Q: The target is small ribosomal subunit protein uS10.

Target sequence: MSNQRIRIRLKSFDHRLIDQSSQEIVETAKRTGAQVCGPIPMPTRIERFNVLTSPHVNKDARDQYEIRTYKRLIDIVQPTDKTVDALMKLDLAAGVDVQIALG

Starting binder: SDDDGAAILEALLKQLGQGESLKVVESVLLEIIEDAEDDPVMAENLRIMLEVIRAHIGPYYDPKEGKYRITPEVTQRMKDIHFNEIERRSQ

A: All the structures and binding outcomes here are predicted, not measured.

Q: What does I8F/E20D/E31I do to the starting binder?

A: Predicted binding is far weaker. Originally, binder I8 rests on target P41 and P43, E20 grazes target C37, and E31 forms salt bridges with target R7 and R9. Isoleucine cannot pair with those arginines, a plausible cost, but the mutant has no reliable pose to inspect.

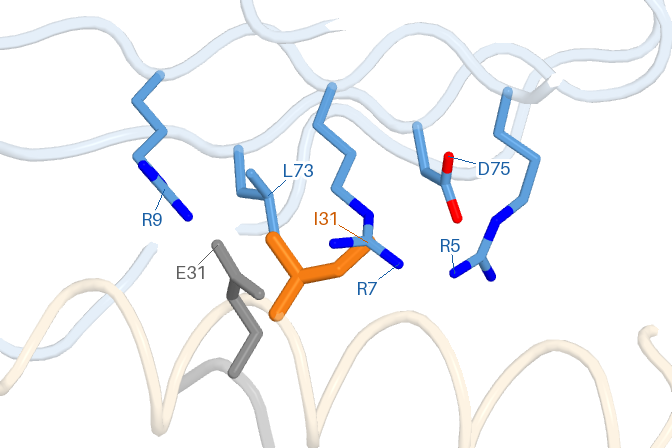
E31I near target R7, R9 and L73, with the old side chain gray, the new one orange and target residues blue. In every panel, a dashed line is a polar contact in that particular model; the text follows the consensus of the predictions, so the two can differ.

Q: How about A6E/S27D?

A: Predicted binding is essentially unchanged, so the starting design remains the current lead. Binder position 6 has no steady contact, and D27 only brushes target R7, suggesting that serine's hydrogen bond there is dispensable.

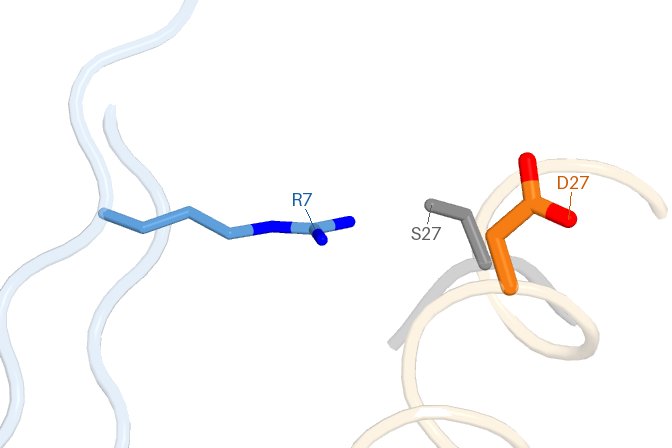
S27D beside target R7.

Q: And A11S/D35F?

A: It is predicted to bind much worse, with no trustworthy placement. Binder A11 normally sits against target I40 and P41, while D35 pairs with target R9 and K71. Adding polarity at the first site or removing charge at the second could be responsible.

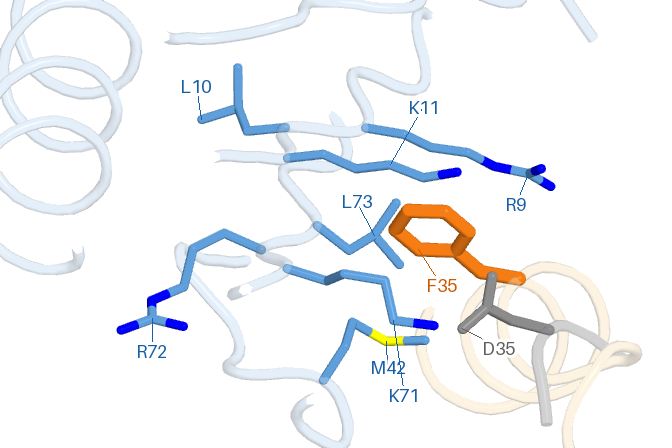
D35F near target R9, M42 and K71.

Q: What happens with L12W/S27Y/D35L?

A: This mutant badly underperforms in silico, and its pose is uncertain. Binder D35 again loses its charge, while bulky rings replace L12, which touches target I40, and S27, beside target R7. Crowding may add to the cost.

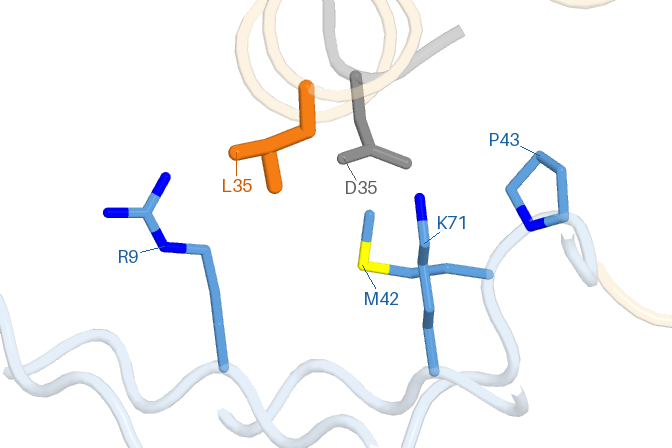
D35L among target R9, M42, P43 and K71.

Q: What about I8T/A36E/I86V?

A: Predicted binding is improved, making this the current lead. In the binder's first helix, T8 trades nonpolar contact for a hydrogen bond to the backbone of target P41. In its second, E36 gains a salt bridge to target K71. Binder position 86 stays off the interface, and D4 lets go of target P43 and T44. The new polar contacts may help, though no mutation is isolated.

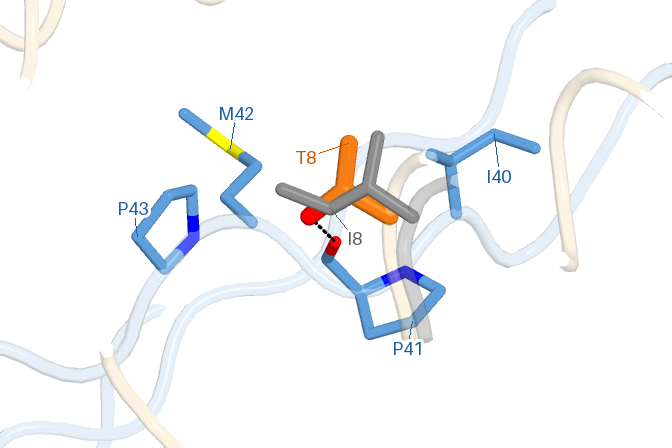
I8T beside the target loop from I40 to P43.

Q: On that background, what does D38E/M42I do?

A: It is predicted to bind worse. Binder E38 keeps its charge but loses the salt bridge to target R45, so side-chain length may matter. Binder I42 touches target P43 as methionine does, while D35 loses its pairing with target K11 and K71.

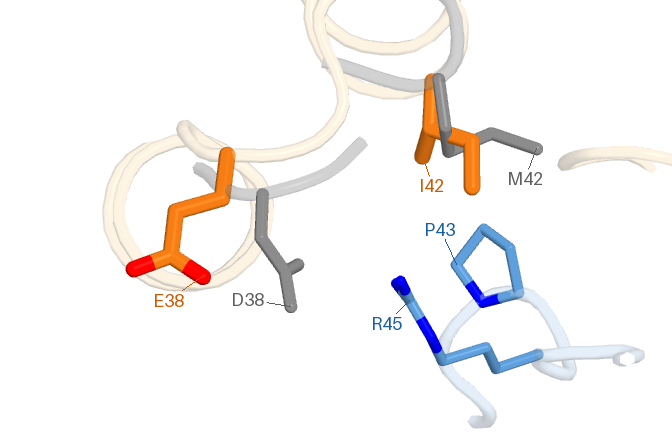
Binder M42I and D38E with target P43 and R45.

Q: How does V24A/E31R fare?

A: Predicted binding is reduced. Binder R31 puts positive charge beside target R7 and R9, probably turning attraction into repulsion. The smaller A24 also gives up valine's contact with target R5.

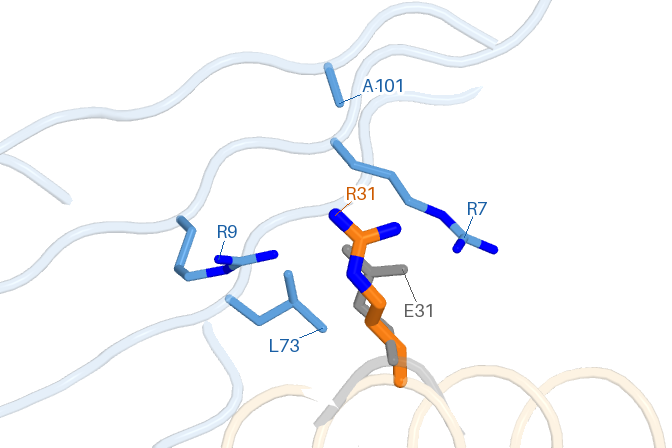
E31R near target R7, R9 and L73.

Q: And D2Y/H82L?

A: It underperforms in silico. Tyrosine removes the salt bridge from binder D2 to target R68, which may explain the drop. Binder position 82 has no steady target contact, though an effect on the fold is possible.

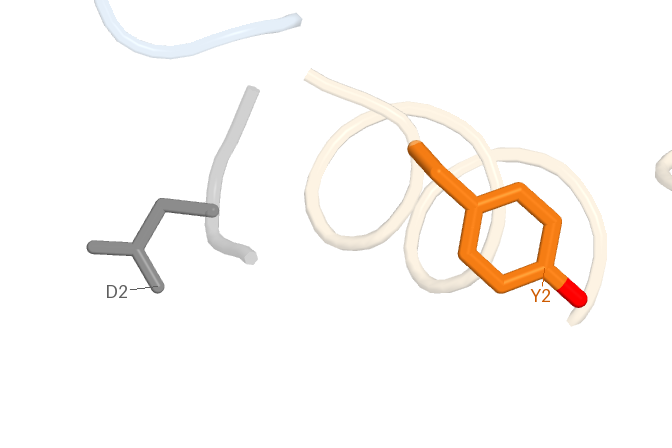
D2Y, with the old binder laid onto the new pose and no target residue close enough to draw.

Q: What comes of Q18E/V24Q?

A: Predicted binding is stronger, and this becomes the current lead. Binder Q24 stays against target R5, and its amide adds a hydrogen bond to target D75. Binder E20 also gains a salt bridge to target R5. Position 18 makes no lasting contact, but its new charge could contribute.

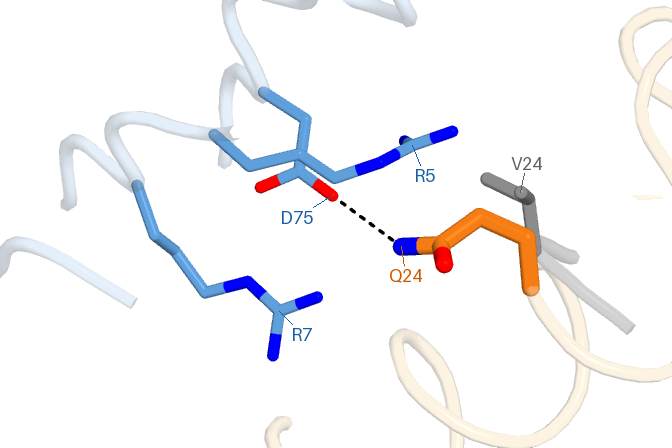
V24Q with target R5, R7 and D75.

Q: What about D3S/L46F?

A: The mutant is predicted to bind worse. Binder D3 lies against target P43 and hydrogen-bonds to the T44 backbone, whereas serine scarcely reaches the target. Binder F46 retains leucine's contact with target P43. The lost bond is a possible cause, but so is the added bulk.

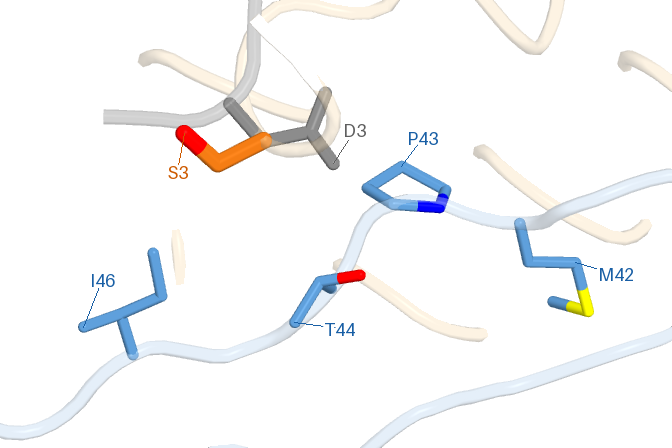
D3S near target P43, T44 and I46.

Q: And I32M/E36L?

A: Predicted binding is weaker. Binder M32 keeps contact with target M42 and adds target I40, but L36 cannot form the salt bridge to target K71. The extra nonpolar contact apparently fails to compensate.

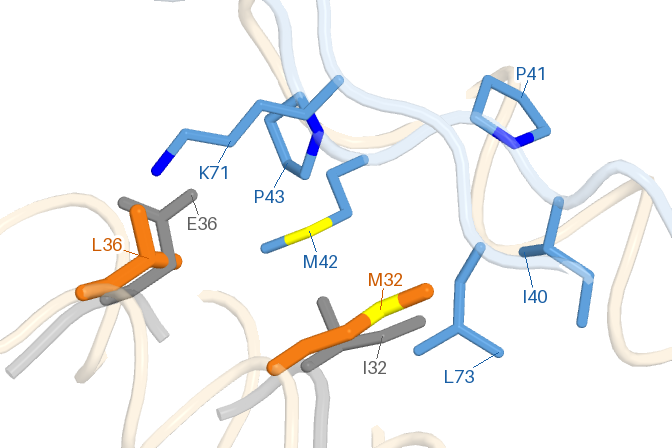
I32M and E36L near target I40, M42 and K71.

Q: How does S27F/E31Q compare?

A: Predicted binding is sharply reduced. Binder Q31 hydrogen-bonds to target R7 but lacks glutamate's salt bridges to R7 and R9, and F27 loses serine's hydrogen bond to target R7. This suggests that the arginines favor a charged partner, although the ring may also hurt.

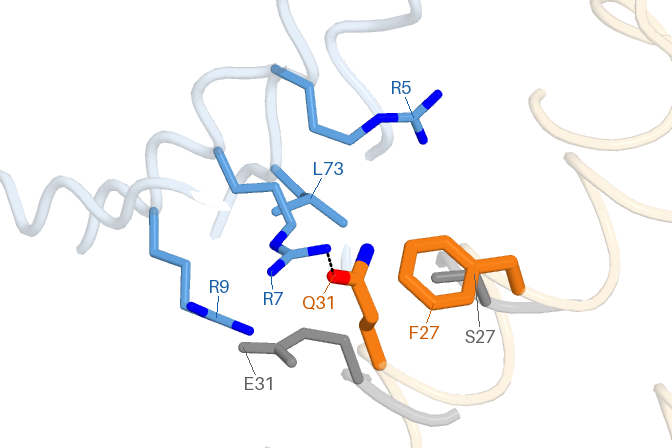
E31Q and S27F with target R5, R7, R9 and L73.

Q: What does A6E/E20I do?

A: It outperforms the current lead in silico and replaces it. Binder loop position 20 exchanges its salt bridge to target R5 for nonpolar contact with target C37. Binder Q24 shifts onto target C37 and V77, and Q15 gains a hydrogen bond to the backbone of target G38. E6 has no steady contact, so a snugger fit around C37 is a reasonable but unproven explanation.

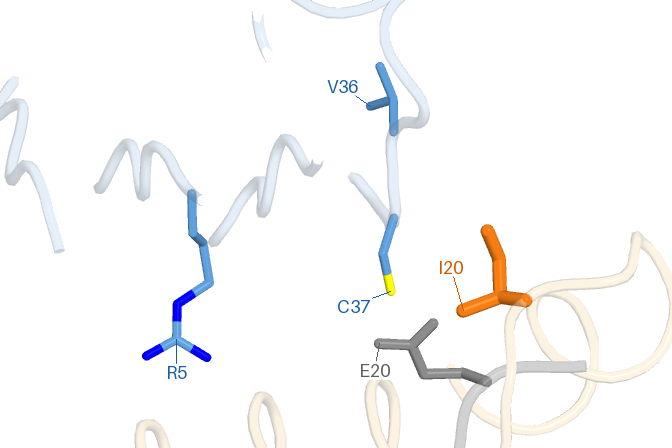
E20I near target R5, V36 and C37.

Q: From there, what about A11L/Q24H/D38R?

A: It is predicted to bind far worse, and no dependable pose emerges. Leucine may crowd binder A11's site on target I40 and P41, histidine may disrupt the bond to target D75, and arginine may repel target R45. These possibilities cannot be separated.

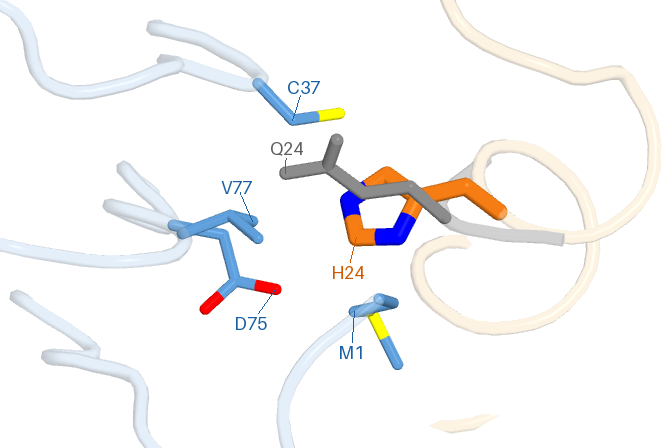
Q24H near target C37, D75 and V77.

Q: And Q24V/V41E/Q76R?

A: Predicted binding is about the same, so the current lead stays. Binder V24 loses the hydrogen bond to target D75 but still covers target C37 and V77. Binder positions 41 and 76 remain outside the interface.

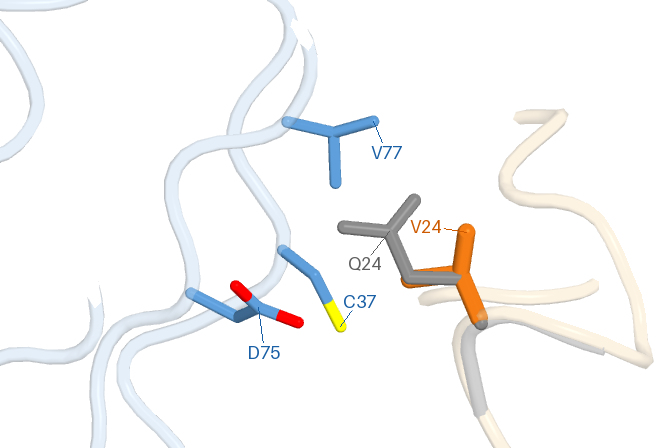
Q24V with target C37, D75 and V77.

Q: What if the combination is Q24V/L30R?

A: Again, predicted binding hardly moves, and neither mutation is kept. Binder R30 finds no steady partner, and valine makes the same nonpolar contacts, suggesting that these suffice at position 24 in this background.

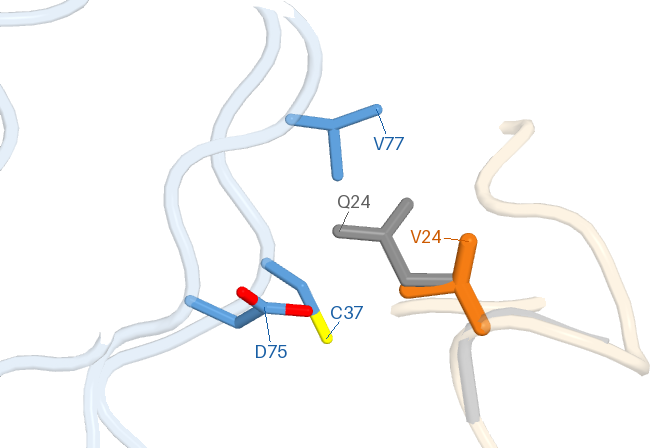
Q24V beside target C37, D75 and V77.

Q: How about R69L/H82F?

A: It roughly matches the current lead in silico and is not adopted. Neither binder position, in a loop and the fourth helix respectively, engages the target before or after.

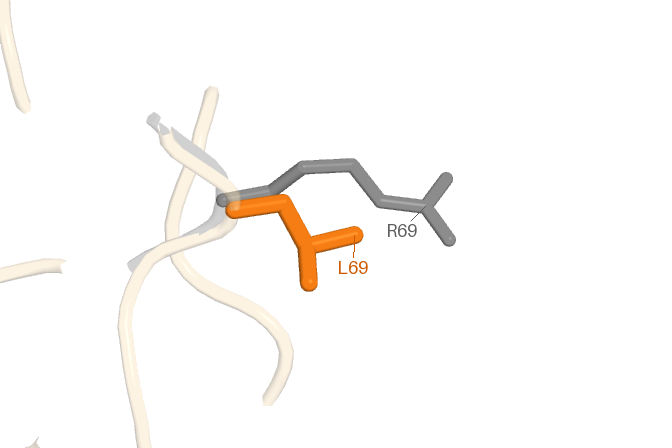
R69L, with no target residue close enough to draw.

Q: And D3E/G5L?

A: Predicted binding is effectively unchanged, so the current lead holds. Binder E3 releases target P43 and the T44 backbone, but neighboring D4 takes over, which probably offsets the loss. Binder position 5 stays unengaged.

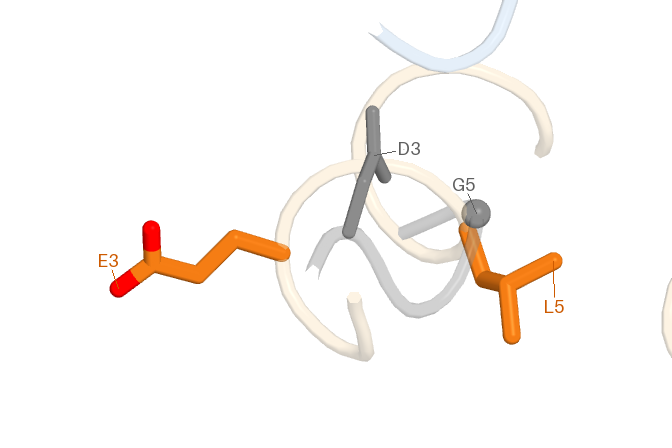
D3E and G5L, with the old binder laid onto the new pose and no target residue near enough to show.

Q: What happens with A7L/Q15M?

A: Predicted binding is much weaker. Binder L7 still touches target P41, and M15 still touches target C37 and I40, but methionine lacks the amide that bonds to the backbone of target G38. Binder L12 also leaves target I40, and Q24 leaves target C37 and V77. Either the missing bond or leucine's bulk could unsettle the first helix.

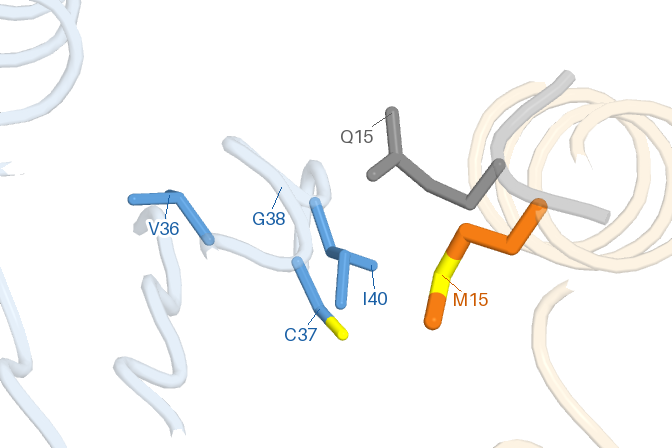
Q15M near target C37, G38 and I40.

Q: Which design comes out best overall?

A: The current lead, carrying A6E/I8T/Q18E/E20I/V24Q/A36E/I86V, is predicted to bind far better than the start, with a confidently modelled interface.

Its sequence: SDDDGEATLEALLKQLGEGISLKQVESVLLEIIEDEEDDPVMAENLRIMLEVIRAHIGPYYDPKEGKYRITPEVTQRMKDIHFNEVERRSQ

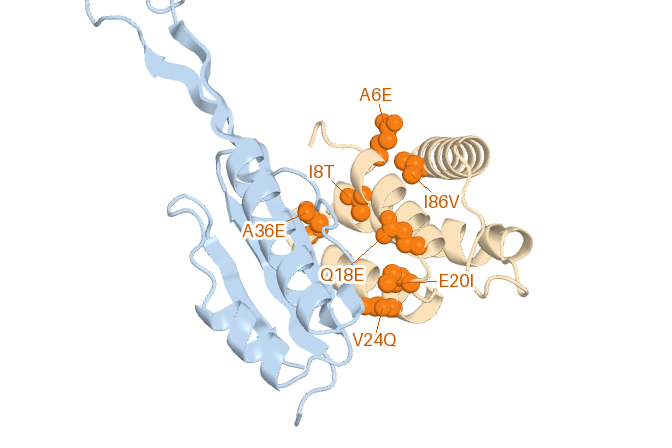
The final complex, with the target pale blue, the binder pale orange and side chains that differ from the start as orange spheres.

Q: What does this target want from a binder?

A: The predictions favor acidic side chains along the binder's second helix: E31 facing target R7 and R9, D35 facing target R9 and K71, and E36 facing target K71. Acidic residues near the binder's N-terminus also appear useful.

Along the target stretch from C37 to P43, they favor nonpolar contact from binder A7, A11, L12, I20, I32 and M42, with T8 and Q15 hydrogen-bonding to the target backbone. Binder position 24 accepts glutamine or valine against target C37 and V77.

They argue against removing the second helix's interface acids, placing positive charge by the target's arginines, losing the amide at binder position 15, or adding bulk at binder positions 7, 8, 11, 12 and 27. Because every mutant combines mutations, each of these preferences remains an inference.